# Substitutions in a Nanobody Designed Against Thymidylate Kinase

The target was thymidylate kinase from Clostridium novyi.

Target sequence: MNKGAFITLEGPEGSGKTTIVKMIEKYLSENNIEYISTREPGGINISEQIRDVILNKDNVAMDARTEALLYVASRRQHLAERVIPAIKEGKVVICDRFIDSSLAYQGYARGIGIDEVMAINEFAIDGYMPDLTLYLDIEPEVGLKRISKNNEREVNRLDLEALDFHKKVREGYFKLLEKYPNRIKKINANQPVDKVFEEVKGFLK

Starting nanobody, numbered sequentially along its chain: QLQLVESGGGLVQAGGSMRLSCAASRNIVNNFVGWHRQAPGKQRELVAKIYRETTYYADSVKGRFTISRDNTKNTVYLQMNSLKVEDTAVYYCAAFYDEDYETYWGQGTQVTVSS

Structure prediction before any mutation:
């Protein structure tokens, strides 16, 4: 693994992403590799203030394009203050979600457009694309059952409609896998966690 | 973190009307927001949802229920007209929140329609 590698994790709720991040951290520590773990906005004061503009309930006239640009501005500041300095110090950066979340959720599933979301992000990230993106793939039905407290229930029409958005998100990630096969690697998250991590570890070398 | 609080439920006679409100602790104007309901012994089901100008209604409530947003109050409403006994349920507000890519739920408000 190269010093200053920028690694991101993607995947839906219920994919085990948090557990895998912790196992990656342990692996890096055991191999004496300096690293940081982060997620946006990460306690970066300016990034948090930008997010506060989006999240302020009094900003009821918030335009959807304004919101998208503010998220990108927050991302840029987090990159500048946390990610880029760590990369330049030779530390591995593990970031829980990054540009591919915006592409899959906003770009594809919500219909803003992958190319439009990419365009505003390309300016902001200024070439600091992840070296490796680990996409933890799981069928939405399985993922939702992992987070549900009532798993005796049958799938019905209304469950399928809620599930339809998550299926669209997964489709979005599959389009990204096709576009960026050298960067984005699919991991089968419907396995025991040890097997999931063995797959992940194959990409960390 | 997002908090959602429902209000406006109660007892109403069949054929009557009722309006539910969902207030949010953070801005939800550009988020998917929905009303779900759970009748006794039944699964929770989507009733209506709104995203920007786009609305969706379950077949069982089309023409009777209207979801709307008051952008001056950061509040989403469910107007329920021509209520039927079958509409008796706990009604939940839910939002998919882009800040952390999670769905948040209110605690629910009881609607009881008497014959």
């Amino acid at each position: 693994m190269n010093k200053g590698a920028f690694i991101t994790l993607e995947g839906p709720e219920g994919s085990g992403k948090t557990t895998i991040v912790k196992m990656i951290e342990k692996y890096l520590s055991e191999n004496n590799i300096e690293y940081i773990s982060t997620r946006e906005p990460g306690g970066i004061n300016i990034s948090e203030q930008i997010r506060d503009v989006i999240l302020n309930k009094d900003n009821v006239a918030m335009d959807a394009r304004t919101e998208a640009l503010l998220y990108v501005a927050s991302r840029r500041q987090h990159l500048a203050e946390r990610v880029i300095p760590a990369i330049k110090e030779g530390k591995v950066v593990i970031c829980d979600r990054f540009i591919d979340s915006s592409l899959a959720y906003q770009g594809y599933a919500r219909g803003i457009g992958i190319d439009e979301v990419m365009a505003i992000n390309e300016f902001a990230i200024d070439g600091y694309m992840p070296d490796l993106t680990l996409y933890l793939d799981i069928e939405p039905e399985v993922g939702l059952k992992r987070i549900s407290k009532n798993n005796e229930r049958e799938v019905n029409r209304l469950d399928l409609e809620a599930l339809d958005f998550h299926k669209k998100v997964r489709e979005g990630y599959f389009k990204l896998l096709e576009k960026y096969p050298n960067r984005i690697k699919k991991i089968n998250a419907n396995q025991p966690v040890d097997k999931v991590f063995e797959e992940v570890k194959g990409f960390l070398k | 973190q997002l908090q959602l609080v429902e209000s406006g439920g109660g007892l109403v006679q069949a054929g009557g009307s009722m309006r539910l409100s969902c207030a949010a602790s953070r801005n939800i104007v550009n988020n998917f927001v929905g009303w779900h309901r759970q009748a006794p012994g039944k699964q929770r089901e989507l009733v209506a949802k709104i995203y920007r100008e786009t609305t969706y209604y379950a077949d069982s409530v089309k023409g009777r229920f209207t979801i709307s947003r008051d952008n001056t109050k950061n509040t989403v409403y469910l107007q329920m007209n021509s209520l039927k006994v079958e509409d008796t349920a706990v009604y939940y507000c839910a939002a998919f929140y882009d800040e952390d890519y999670e769905t948040y739920w209110g605690q629910g408000t009881q609607v009881t329609v008497s014959s």

All structures and binding effects described here were predicted by computer, and none was measured in a laboratory.

## Trial 1

Changing the binder's asparagine 31 to tyrosine and tyrosine 97 to glutamate gave a variant that greatly underperformed the starting design in silico. Asn31 in CDR1 had only grazed target Arg110, while Tyr97 in CDR3 had rested against target Leu55. No reliable binding pose emerged. A carboxylate is a poor partner for leucine, but either substitution could have been responsible.

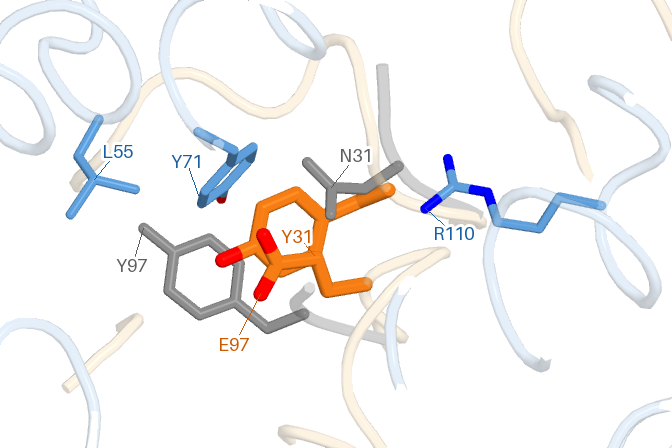
Asparagine 31 to tyrosine and tyrosine 97 to glutamate are overlaid on the starting pose, with old side chains gray, new ones orange, and target Leu55, Tyr71 and Arg110 blue. The close-ups each come from a single predicted structure, whose polar contacts are dashed; the discussion ignores those that don't recur across predictions.

## Trial 2

Two CDR3 substitutions, aspartate 100 to glycine and tyrosine 101 to arginine, together underperformed by a wide computed margin. Asp100 had scarcely reached target Arg39, but Tyr101 had lain against target Arg97, Ser101 and Tyr105. The variant could not be placed confidently. Repulsion between arginines and a loop loosened by glycine were both plausible causes.

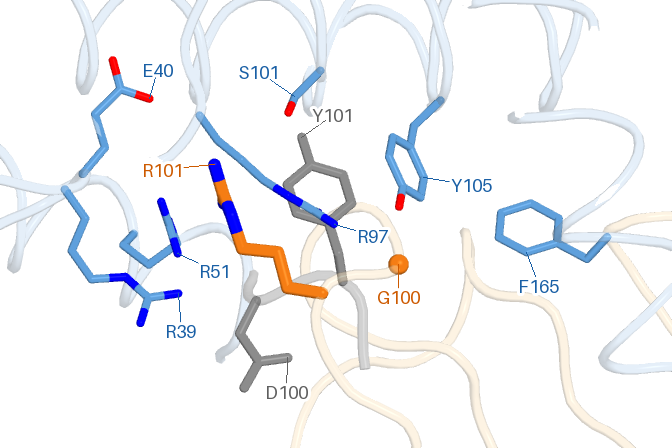
Aspartate 100 to glycine and tyrosine 101 to arginine are shown with target Arg39, Arg97, Ser101 and Tyr105.

## Trial 3

Asparagine 30 to tyrosine, in CDR1, underperformed severely in silico. Asn30 had hydrogen-bonded to the backbone of target Met62, fitted against target Ala64 and Glu67, and used its own backbone to hydrogen-bond with target Arg110. Tyrosine yielded no dependable pose, suggesting that its ring was too bulky here.

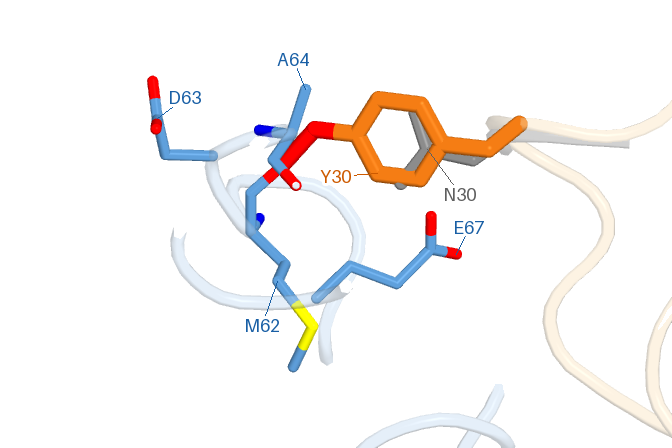
Asparagine 30 to tyrosine appears beside target Met62, Ala64 and Glu67.

## Trial 4

Combining tyrosine 51 to histidine in CDR2 with phenylalanine 96 to serine in CDR3 produced a large predicted underperformance. Tyr51 had packed against and hydrogen-bonded to target Arg110, and Phe96 had nestled among target Tyr105, Phe165 and His166. Losing that aromatic packing may explain why no convincing complex formed, although the substitutions were not separated.

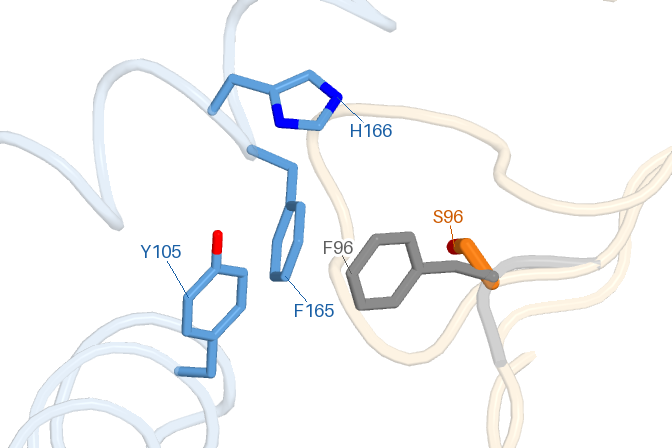
Phenylalanine 96 to serine is overlaid on the starting pose near target Tyr105, Phe165 and His166.

## Trial 5

Tyrosine 97 to phenylalanine outperformed the starting design in silico, and this variant became the current lead. Both rings packed against target Leu55, so the hydroxyl appeared dispensable beside that nonpolar side chain. Elsewhere, binder Asn30 gained a hydrogen bond to target Glu67, and framework Gln43 gained one to the backbone of target Arg157. These indirect changes may have contributed.

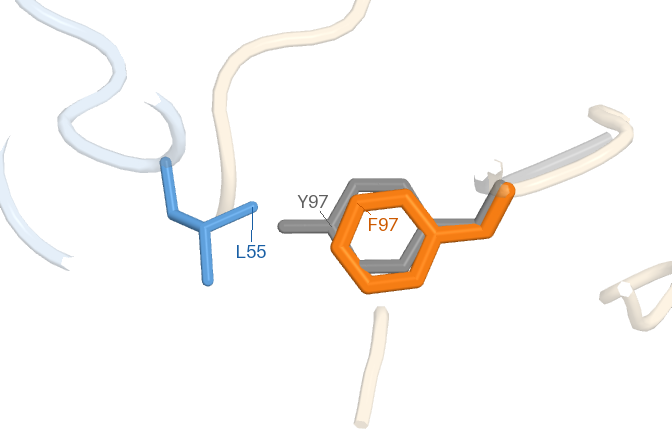
Tyrosine 97 to phenylalanine is shown against target Leu55.

## Trial 6

With asparagine 31 changed to glycine, the binder heavily underperformed the current lead in silico. Its position on the target became uncertain, which the slight contact between Asn31 and target Arg110 did not explain. Asparagine may instead have helped CDR1 hold its shape.

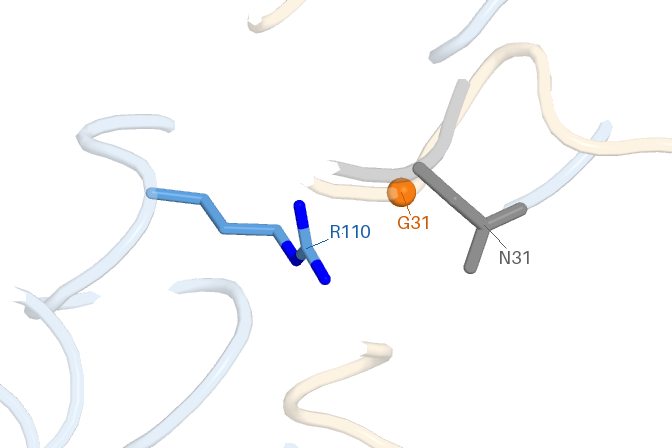
Asparagine 31 to glycine is overlaid on the lead's pose beside target Arg110.

## Trial 7

Asparagine 31 to tyrosine, now paired with glutamate 99 to aspartate, underperformed greatly in silico. In CDR3, Glu99 had formed a salt bridge with target Arg51, hydrogen-bonded to target Tyr71, and packed against target Arg51 and Leu55. Aspartate keeps the charge but has less reach. With no trustworthy pose and position 31 also altered, the effect of that shortening remained unknown.

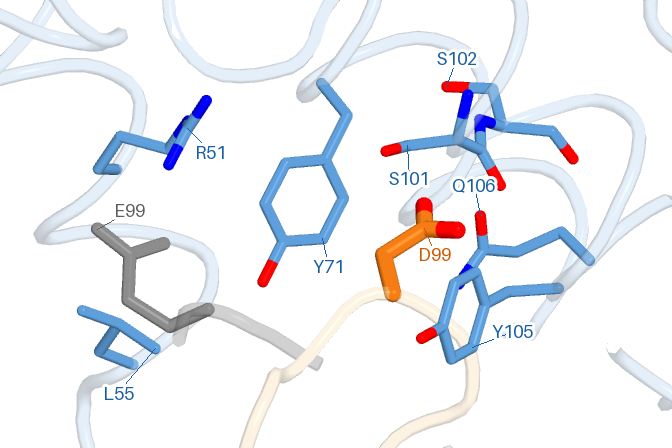
Glutamate 99 to aspartate is overlaid on the lead's pose near target Arg51, Leu55 and Tyr71.

## Trial 8

The substitution of phenylalanine 96 to tyrosine underperformed sharply in the predictions. Adding just a hydroxyl to the ring that had met target Tyr105, Phe165 and His166 left the binder without a reliable pose. This aromatic cluster probably offered too little room, or no partner, for a polar group.

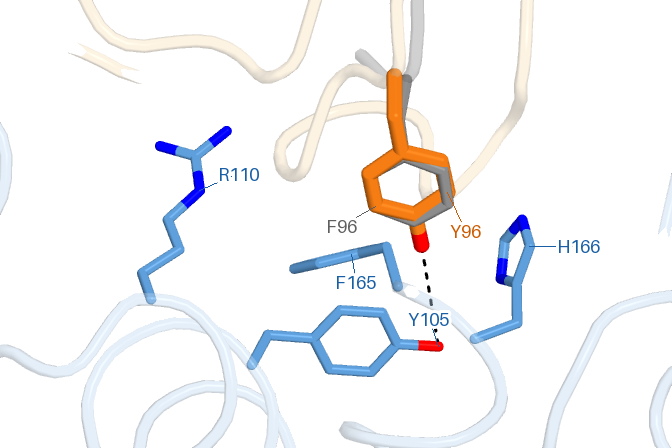
Phenylalanine 96 to tyrosine is shown among target Tyr105, Arg110, Phe165 and His166.

## Trial 9

Asparagine 27 to serine, in CDR1, underperformed the current lead in silico. Serine preserved the packing and backbone-to-backbone hydrogen bond with target Leu55, but lost the hydrogen bonds to the backbones of target Asn56 and Asn59, presumably because it was too short. Binder Asn30 also lost contact with target Ala64, while binder Gln43 traded its bond to target Arg157 for packing against target Glu154.

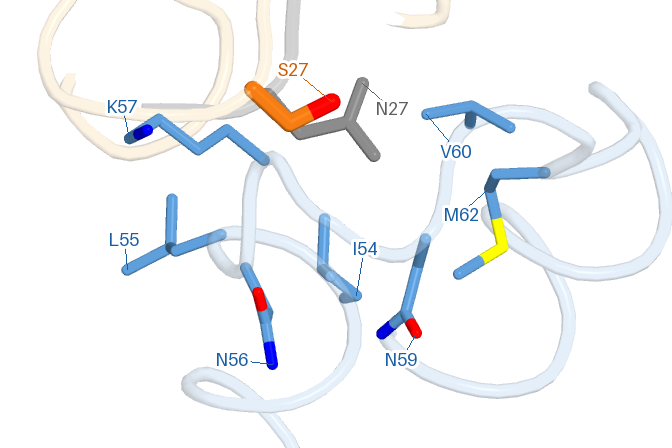
Asparagine 27 to serine appears alongside target Leu55, Asn56 and Asn59.

## Trial 10

A variant carrying phenylalanine 32 to tyrosine and glutamate 102 to histidine underperformed markedly in silico. Phe32 in CDR1 had leaned on target Arg110 and Phe165, while Glu102 in CDR3 had sat against the like-charged target Glu13. Histidine might have eased that repulsion, but the pair gave no credible pose in which to judge it.

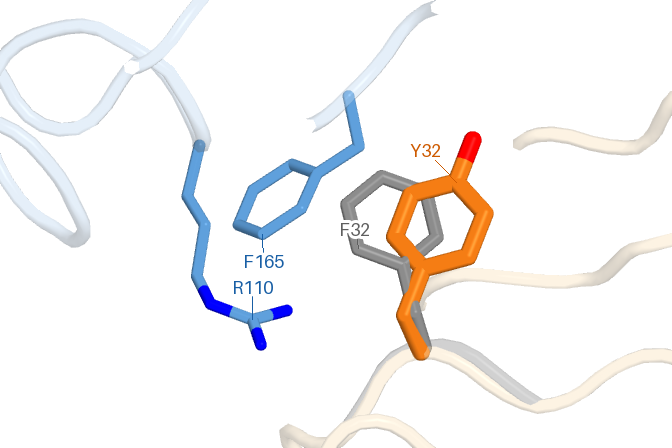
Phenylalanine 32 to tyrosine is overlaid on the lead's pose beside target Arg110 and Phe165.

## Trial 11

Changing tyrosine 101 to glutamate caused a steep computed underperformance. The ring that had contacted target Arg97, Ser101 and Tyr105 was gone, and no clear binding mode remained. Although glutamate could in principle pair with arginine, this result and trial 2 suggested that the site preferred an aromatic ring to either charge.

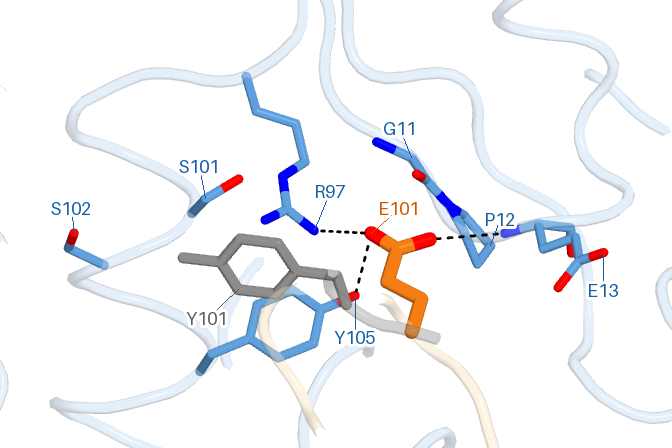
Tyrosine 101 to glutamate is shown with target Glu13, Arg97, Ser101 and Tyr105.

## Trial 12

On its own, phenylalanine 32 to tyrosine greatly underperformed the current lead in silico. The pose was again uncertain, so this substitution could have sufficed for the outcome of trial 10. A hydroxyl seemed poorly accommodated where the ring had met target Arg110 and Phe165.

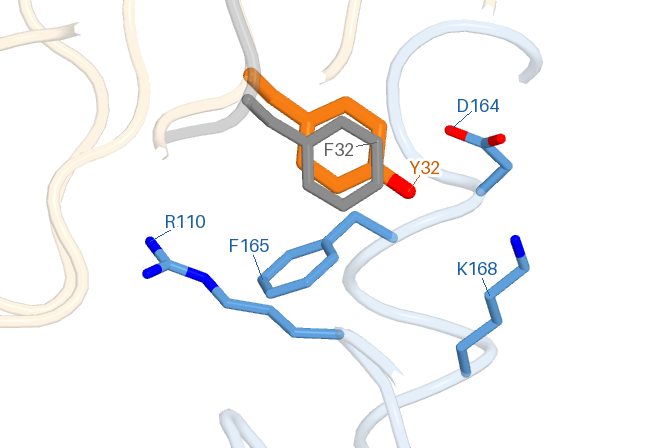
Phenylalanine 32 to tyrosine appears near target Arg110, Asp164, Phe165 and Lys168.

## Trial 13

Together, aspartate 98 to methionine and tyrosine 101 to phenylalanine outperformed the current lead in silico, and both were carried forward with Phe97. In CDR3, Asp98 had made a salt bridge with target Arg110 and a hydrogen bond to target Gln106, but lay near the negative charge of target Glu67. Met98 instead packed against target Tyr71, Tyr105, Gln106 and Arg110. Binder Phe101 retained the contacts with target Arg97, Ser101 and Tyr105.

Broader packing and relief of repulsion may have outweighed the lost polar contacts, which included the hydrogen bonds gained in trial 5. Neither substitution was tested alone, so the credit belonged to the pair.

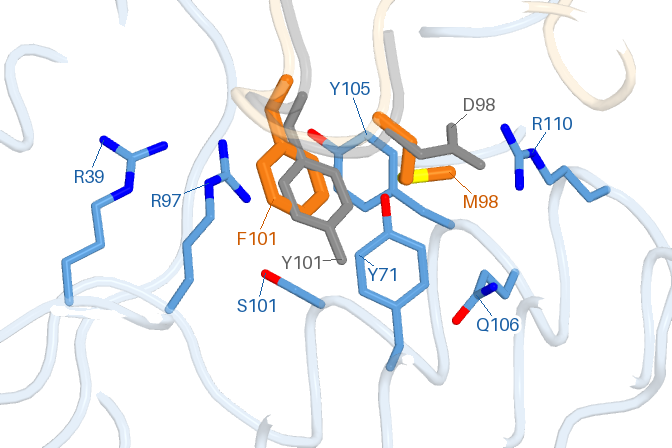
Aspartate 98 to methionine and tyrosine 101 to phenylalanine are shown with target Tyr71, Arg97, Tyr105, Gln106 and Arg110.

## Trial 14

When the binder's arginine 52 was changed to lysine and glutamate 99 to arginine, it underperformed severely in silico. Arg52 in CDR2 had merely brushed target Ala64, whereas Glu99 had engaged target Arg51, Leu55 and Tyr71. Reversing the charge in a salt bridge was the likelier, though unproven, reason that no dependable pose was found.

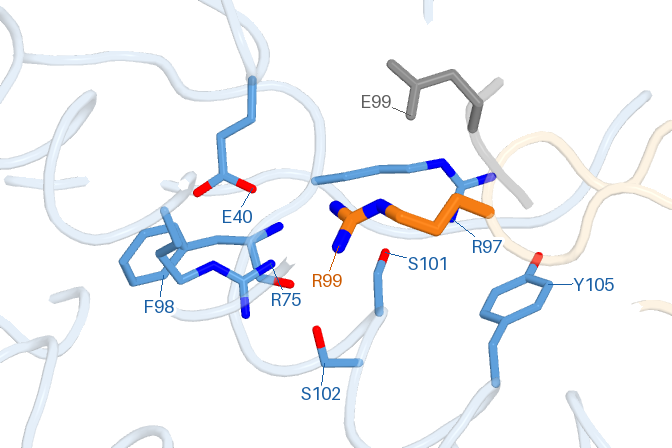
Glutamate 99 to arginine is overlaid on the lead's pose near target Glu40, Arg75, Arg97 and Tyr105.

## Trial 15

Asparagine 30 to glutamine with phenylalanine 96 to isoleucine underperformed the current lead by a large predicted margin. Gln30 reproduced the contacts of Asn30. Ile96 still touched target Phe165 but lost target Tyr105 and His166, and a new hydrogen bond between binder His36 and target Asp159 did not compensate. The reduced packing was the more probable cause, though a cost from glutamine could not be excluded.

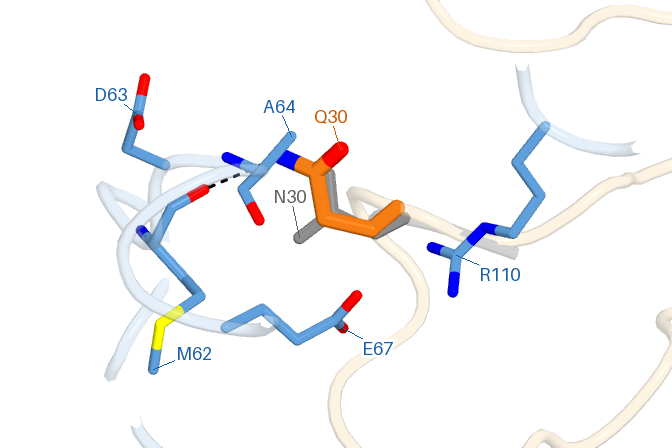
Asparagine 30 to glutamine appears beside target Met62, Ala64, Glu67 and Arg110.

## The resulting design

The best design came from trial 13 and carried tyrosine 97 to phenylalanine, aspartate 98 to methionine and tyrosine 101 to phenylalanine. It far outperformed the starting nanobody in silico, and its interface was predicted with moderate confidence.

Final sequence: QLQLVESGGGLVQAGGSMRLSCAASRNIVNNFVGWHRQAPGKQRELVAKIYRETTYYADSVKGRFTISRDNTKNTVYLQMNSLKVEDTAVYYCAAFFMEDFETYWGQGTQVTVSS

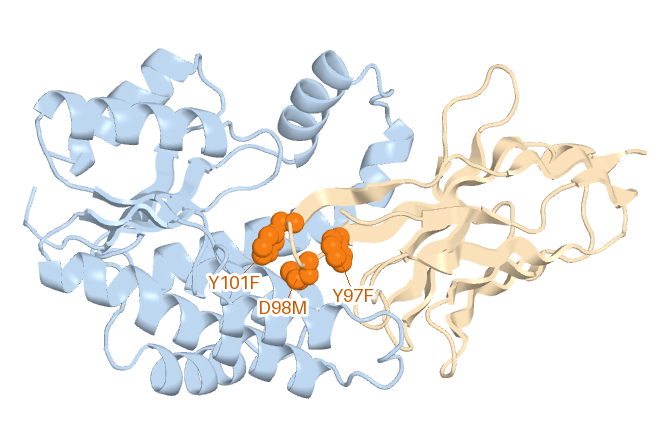
The final complex is shown with the target pale blue, the binder pale orange, and side chains that differ from the start as orange spheres.

## What the target wants from a binder

The predictions favored a largely hydrophobic CDR3: Phe96 against target Tyr105, Phe165 and His166, Phe97 against target Leu55, and, as a pair, flexible Met98 and aromatic Phe101 around target Tyr105. Among them, acidic Glu99 complemented target Arg51. In CDR1, they favored the small amides Asn27 and Asn30 for hydrogen bonding to the target's backbone, Asn31 for reasons the contacts left unclear, and Phe32 against target Phe165.

The same predictions argued against tyrosine at binder positions 30, 32 and 96, serine at 27, glycine at 31 and glutamate at 101. With less certainty, because the evidence came from paired substitutions, they also favored avoiding nonaromatic residues at 96, glutamate at 97, arginine at 101, and a shorter or positively charged side chain at 99.